A tyrosine, set in a loop just ahead of two closely spaced cysteines, marks the site considered here on a redoxin family protein from Chitinophaga. Its partner is an 89-residue minibinder. All structures are models, and every effect on binding is predicted from them rather than measured.

Target sequence: MKLLTVLILMIGLSGCFAKERTTTGEWVGTKMPAFNLLLSDSTTYLSTQNIPAGKPVLFFYFATYCPYCRAQLEDIIKDINKFKDTHIYMVTNSPYSEVKDYMKEFKLDKYPNITMNLDYKNFFIDSFKVKGVPFMAVYNGDKKLQETFSGKVPTSDLLSNLDN

Starting binder sequence: GGGGIFELEADPKTMRKFYKMLKKFAKEVKEELKGLSEEEAKKIFMKRVKKFVKKIKASKIDKKMMLEMIKYNKDLPFLAEAFEKFINQ

Predicted complex (target, then binder):
Amino acid sequence: MKLLTVLILMIGLSGCFAKERTTTGEWVGTKMPAFNLLLSDSTTYLSTQNIPAGKPVLFFYFATYCPYCRAQLEDIIKDINKFKDTHIYMVTNSPYSEVKDYMKEFKLDKYPNITMNLDYKNFFIDSFKVKGVPFMAVYNGDKKLQETFSGKVPTSDLLSNLDN
Amino acid sequence: GGGGIFELEADPKTMRKFYKMLKKFAKEVKEELKGLSEEEAKKIFMKRVKKFVKKIKASKIDKKMMLEMIKYNKDLPFLAEAFEKFINQ
Repeated sequence: MKLLTVLILMIGLSGCFAKERTTTGEWVGTKMPAFNLLLSDSTTYLSTQNIPAGKPVLFFYFATYCPYCRAQLEDIIKDINKFKDTHIYMVTNSPYSEVKDYMKEFKLDKYPNITMNLDYKNFFIDSFKVKGVPFMAVYNGDKKLQETFSGKVPTSDLLSNLDN
Repeated sequence: GGGGIFELEADPKTMRKFYKMLKKFAKEVKEELKGLSEEEAKKIFMKRVKKFVKKIKASKIDKKMMLEMIKYNKDLPFLAEAFEKFINQ
């Protein structure tokens, strides 16, 4: 038994070791971090503590110049009816004038489950240690983390991590 | 579609400047092509893209990143294909 355990660990070092270091098991079920965002009116604050429980939450962090972020949003909008029970919080630290143009371009006011939020002090970046965009974090209806994604993913990956 | 990621440690000021330059270029060319025959439009389009590529070859922006930003521009169809033709010359 001890020799077999050592062999399993040795095999894991070559391939599965990196997989185990990056497993989401340690992050799954963690609480939504507490911080403030600024709504797209640039005057109203949203505390993540005030996000209601009961429905899944998708955070979608983006930059206005990012082509992969644009493609991700287009895919979400194509599948918007599949997200009808999900609160989608788009978040960015891009300049407000560019954010206003982005909202007009995608006609985001048509989607009541999508809100635009400004990361005016980089609280989101710092809380999630965001290194690149698009970045997504999926929370269930109890505000417990289900998964994070760095880079563009199929919407099926986002949907499969919503409330079961 | 394929996944992709833009690292936030990249130079956002240079990326934003290129994004604005690309949007301006694409809108200007789109207006120039209005009302032209297909043959006239193609000649002007290729001439303008060739000049644009020459202007941005001195840019510090990576060619792959430029292509990705161009690929998703909605104002001027076929821009990515034309860009690829001239950027590799």

That tyrosine is the target's Y65, which the binder's first helix rests against. The binder's N-terminal loop runs along target residues 130–133, and its third helix covers target P67 and Y68. Mutations always refer to the binder and are made on the current lead, initially the starting design.

The variant with I5V and E68P is predicted to bind about as well as the start, and is not adopted. In the N-terminal loop, the smaller valine still touches target G132 and G151, trading S150 for V133. Proline in the third helix meets target Y68, as the glutamate did.

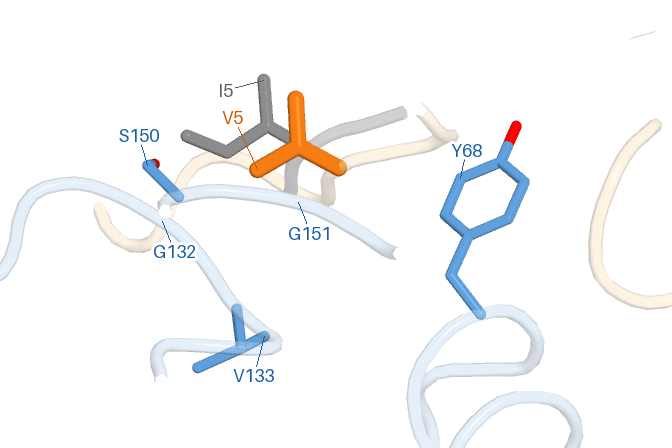
I5V near target G132, V133 and G151, with the old binder laid onto the new pose (old side chain gray, new orange, target residues blue). These views use one predicted model apiece and draw its polar contacts as dashes; a bond that most other predictions lack is treated as absent in the text.

Combining G1S, L8V and R16K is expected to hurt. The complex cannot be modelled reliably, so only the original contacts offer clues. Binder G1 merely grazes target K152, but L8 lies along target residues 130–133, and first-helix R16 forms a salt bridge with target E98. Shortening either of those two side chains may loosen the fit.

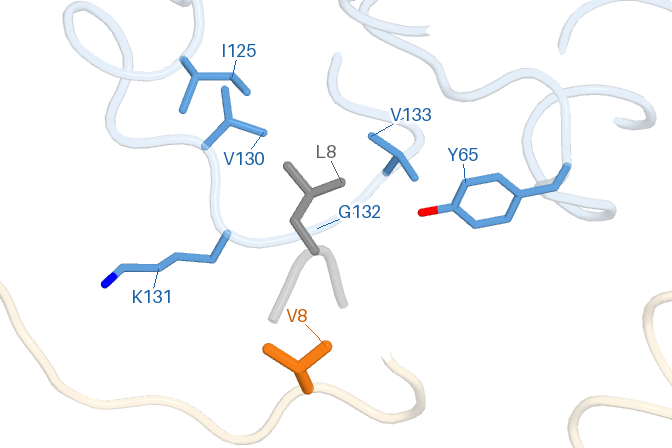
L8V near target I125 and V130–V133, overlaid on the earlier pose.

With I5G, Y19D and Y72H, predicted affinity falls, and the binder's placement is uncertain. The mutations remove or shrink side chains lying against target G151, Y65 and P67, respectively. Lost nonpolar contact is a plausible cause, though no single position can be blamed.

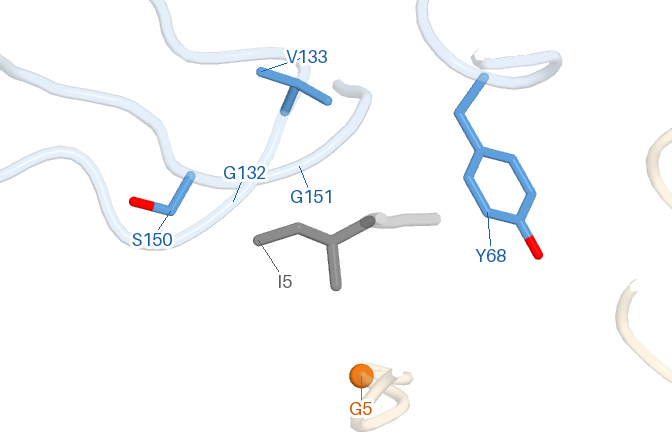
I5G near target G132, S150 and G151, overlaid on the earlier pose.

The set E7D, R16Q and E68R is disfavored by the calculation, which finds no dependable binding geometry. Neutral glutamine cannot keep the salt bridge to target E98. The other mutations shorten a loop residue that skims target K131 and reverse a charge beside target Y68.

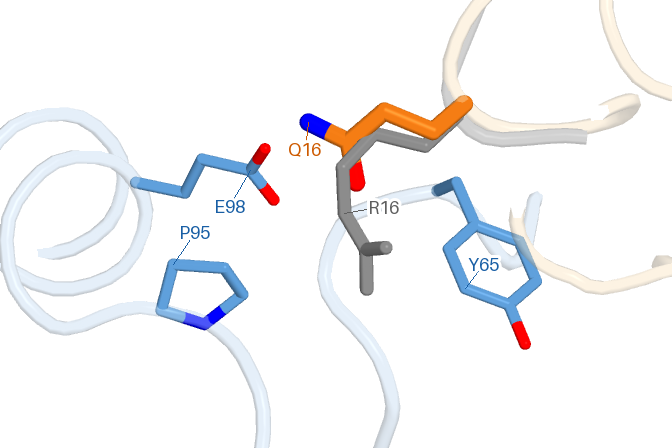
R16Q near target Y65, P95 and E98, overlaid on the earlier pose.

A variant carrying I5M, Y19L and M69Y is expected to be a weaker binder. Its docking is unresolved, leaving the cause open. One possibility is that tyrosine is too bulky where the third helix's flexible M69 fits against target P67.

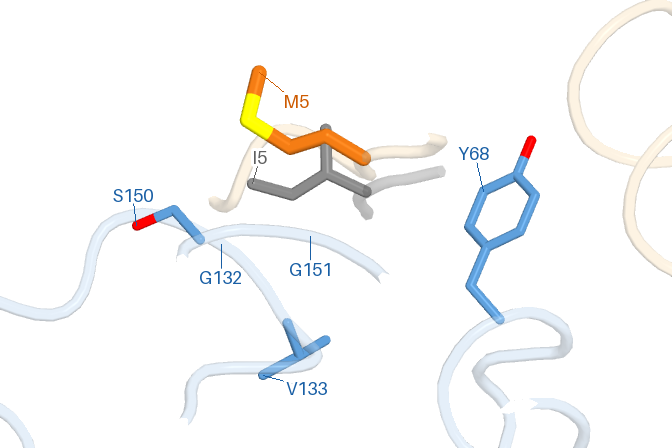
I5M near target G132, S150 and G151, overlaid on the earlier pose.

Together, P12L, M15H and Y72H are expected to hurt, and the model cannot place the binder with confidence. Originally, first-helix P12 and M15 touch target Y65, while third-helix Y72 touches target P67 and A71. The more polar histidines may suit these surfaces poorly.

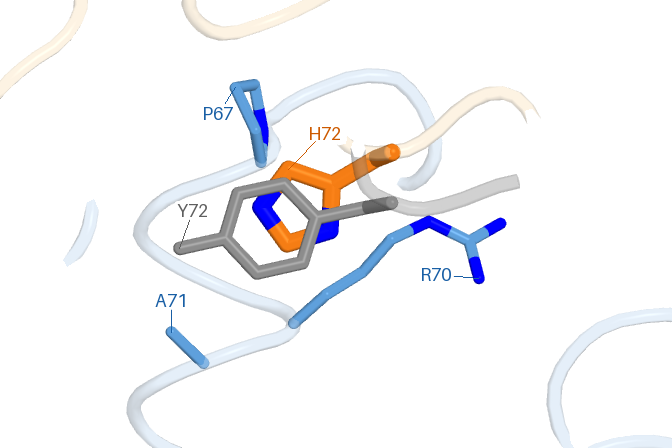
Y72H near target P67, R70 and A71.

Predicted affinity rises with F6M and Y19L, and this variant becomes the current lead. In the loop, M6 keeps the backbone hydrogen bond to target V133 and contact with Y65 and C66. It leaves target P67 and Y68, which binder M65 now reaches, while L19 stays on target Y65. Binder N73 gains a hydrogen bond to target R70, although salt bridges to target E98 and E74, from binder K20 and K74, disappear. Flexible methionine may let the surfaces settle together, but its effect is not isolated.

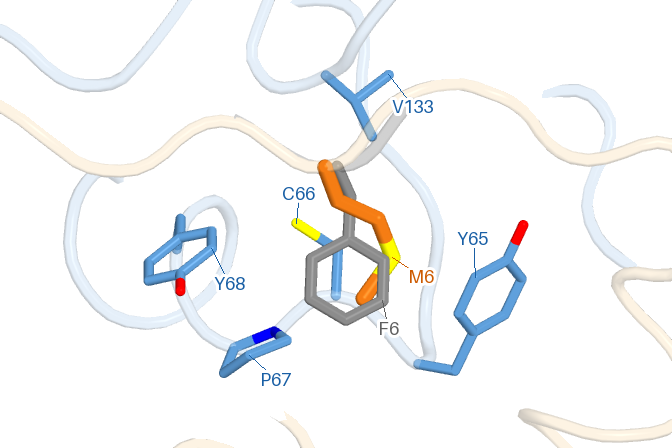
F6M beside target Y65–Y68 and V133.

Pairing L19D with E68I is expected to hurt severely. No trustworthy complex emerges. Aspartate puts a charge beside target Y65, while isoleucine replaces a glutamate lying against target P67 and Y68. Its branched side chain cannot hydrogen-bond and is less suited to a helix.

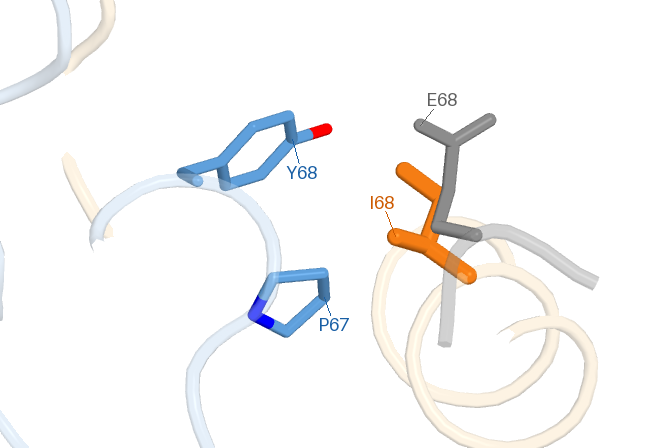
E68I beside target P67 and Y68.

L19D with I56N is favored by the calculation and becomes the current lead. D19 still touches target Y65, whereas position 56, in the second helix, makes no lasting target contact before or after. Binder E68 leaves target P67 and hydrogen-bonds to Y68, the K74 salt bridge returns, and binder M65 loses its contacts. Aspartate is thus tolerated here, which casts suspicion on E68I in the previous variant, unless I56N compensates.

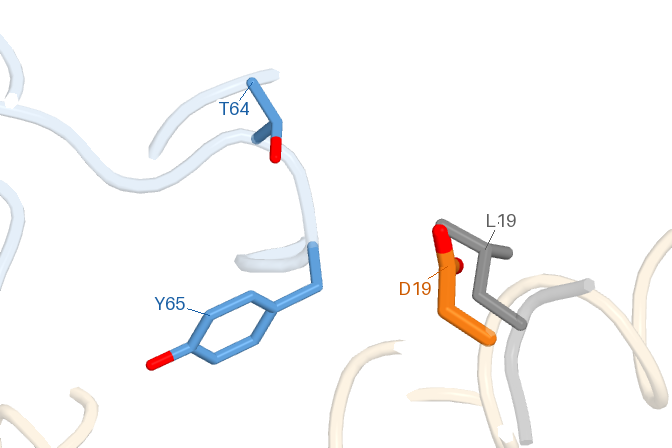
L19D beside target T64 and Y65.

Introducing E7L and K74E gives what is expected to be a weaker binder. Leucine, like glutamate, only brushes target K131 and G132, and binder L8 loses touch with target I125. The likelier cost is in the loop after the third helix, where the salt bridge to target E74 gives way to two neighboring negative charges.

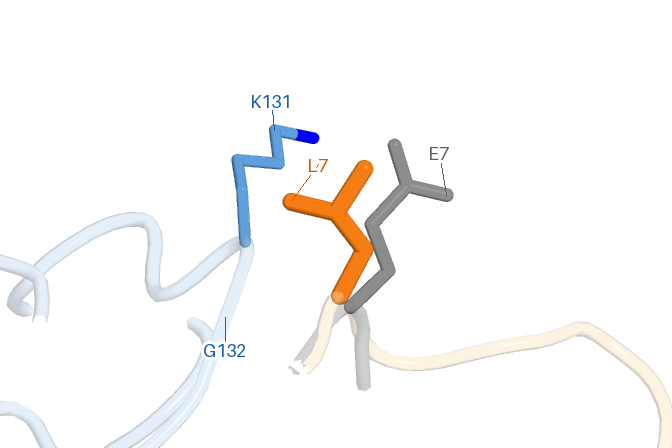
E7L beside target K131 and G132.

With E7W, M21F and P77G, predicted affinity rises sharply, making this the current lead. Tryptophan turns a glancing contact into packing against target K131, plausibly by laying its broad ring along the lysine's hydrocarbon stem. Positions 21 and 77, in the first and fourth helices, have no persistent target contact but could affect the fold, so the credit cannot be divided. The gain comes despite losing the K74 salt bridge and the contact of binder L8 with target I125.

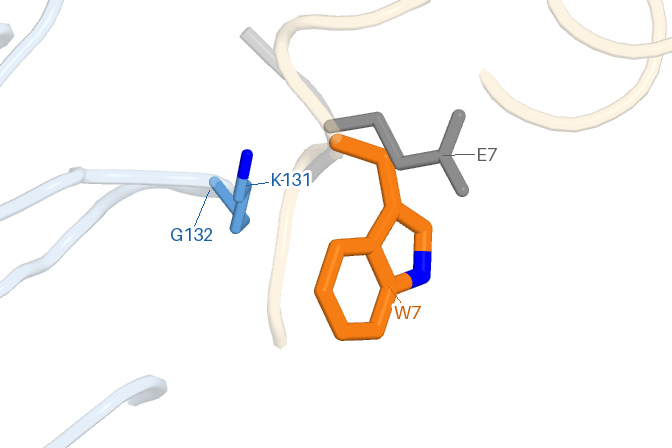
E7W beside target K131 and G132.

The combination of L8Y, D19E and Y72W is strongly disfavored by the calculation. Tyrosine at position 8 loses target V130 and V133 and the backbone hydrogen bond to K131, suggesting that its bulk displaces the loop. The longer E19 still touches target Y65 but brings its charge near target E98. W72 keeps target P67 and exchanges Y68 for A71.

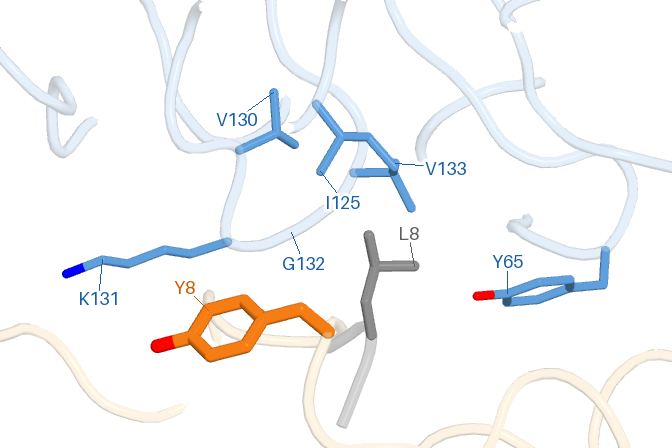
L8Y near target I125 and V130–V133.

Reverting two positions with M6F and F21M lowers predicted affinity steeply. The binding mode becomes uncertain. Rigid phenylalanine, although accommodated in the starting design, may now fit poorly where M6 lies along target Y65–Y68. Alternatively, F21 may support the binder's fold.

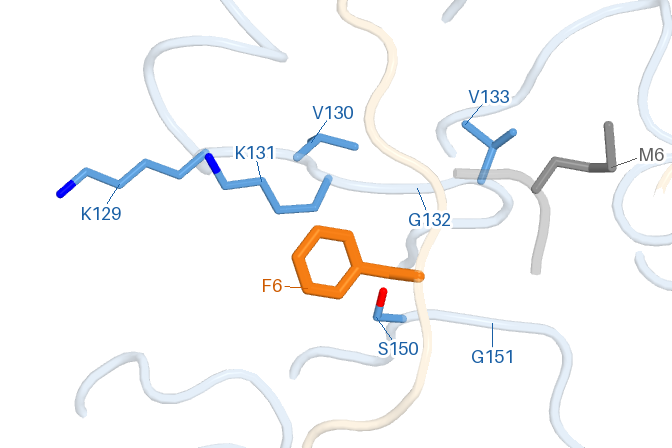
M6F near target K129–V133, S150 and G151, overlaid on the earlier pose.

The mutations P12A, Y72A and N73S are expected to help, and are carried into the current lead. A72 touches target P67 and Y68 just as tyrosine did, so the ring appears dispensable. Position 12 still only skims target Y65, and loop position 73 has no steady partner in either design. The contacts do not explain the gain.

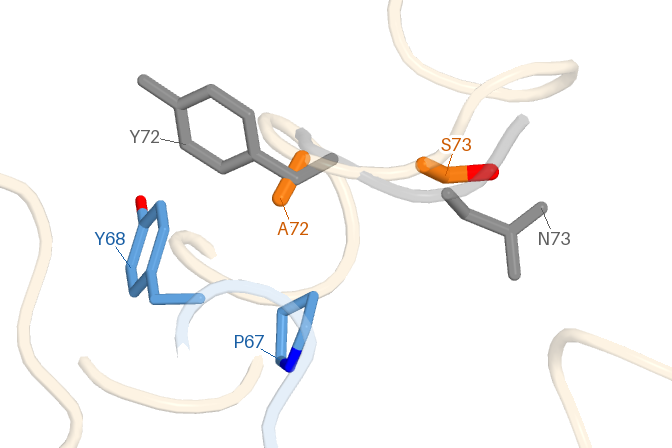
Y72A and N73S near target P67 and Y68.

Predicted affinity falls with R16F and A72L, so the current lead stands. F16 keeps target Y65 and P95 and adds S94, but forfeits the salt bridge to E98, which now has binder D19's like charge nearby. L72 reaches the same target residues as alanine, while binder E68 stops packing against target Y68. Losing arginine's charge is the most plausible cost, though the two mutations are not separated.

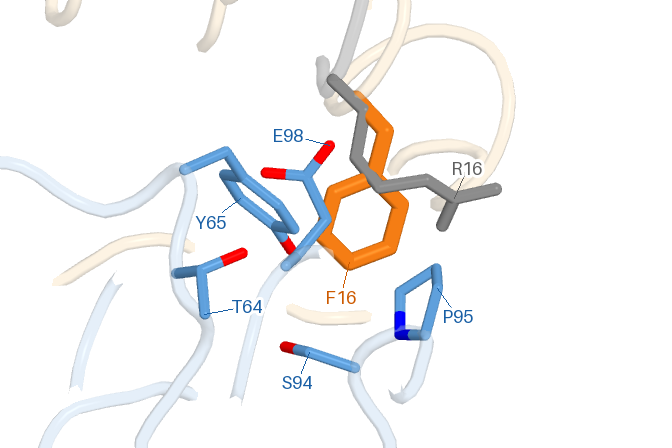
R16F near target Y65, S94, P95 and E98.

The best design overall carries F6M, E7W, P12A, Y19D, M21F, I56N, Y72A, N73S and P77G. Its interface is modelled with confidence, and it is expected to be a much stronger binder than the start.

Final binder sequence: GGGGIMWLEADAKTMRKFDKFLKKFAKEVKEELKGLSEEEAKKIFMKRVKKFVKKNKASKIDKKMMLEMIKASKDLGFLAEAFEKFINQ

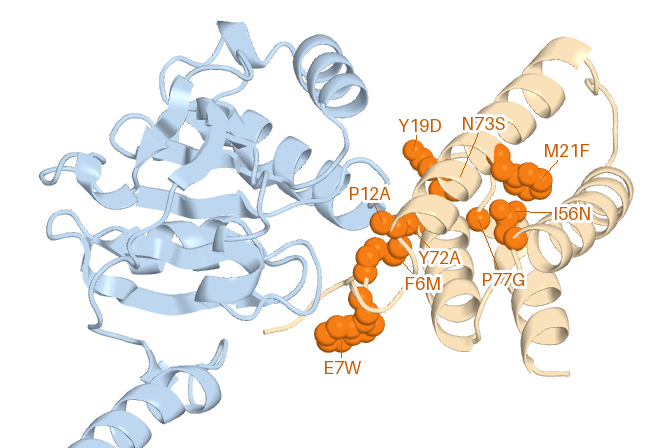
The final complex, with the target pale blue, the binder pale orange and side chains that differ from the start as orange spheres.

For this target, the predictions favor an extended binder loop whose backbone hydrogen-bonds to target K152, V133 and K131. Its preferred side chains are a branched aliphatic at position 5, methionine at 6 against target Y65–P67, tryptophan at 7 over target K131, and leucine at 8 between target V130 and V133.

In the first helix, they favor M15, R16 and D19 around target Y65, with the arginine also pairing with target E98. In the third, they favor E68 hydrogen-bonded to target Y68, M69 on target P67, and a small residue at 72.

The calculations argue against replacing R16, resizing L8, or placing additional negative charge near target E74 or E98. Because every variant carries several mutations, these preferences are best supported in the combinations modelled.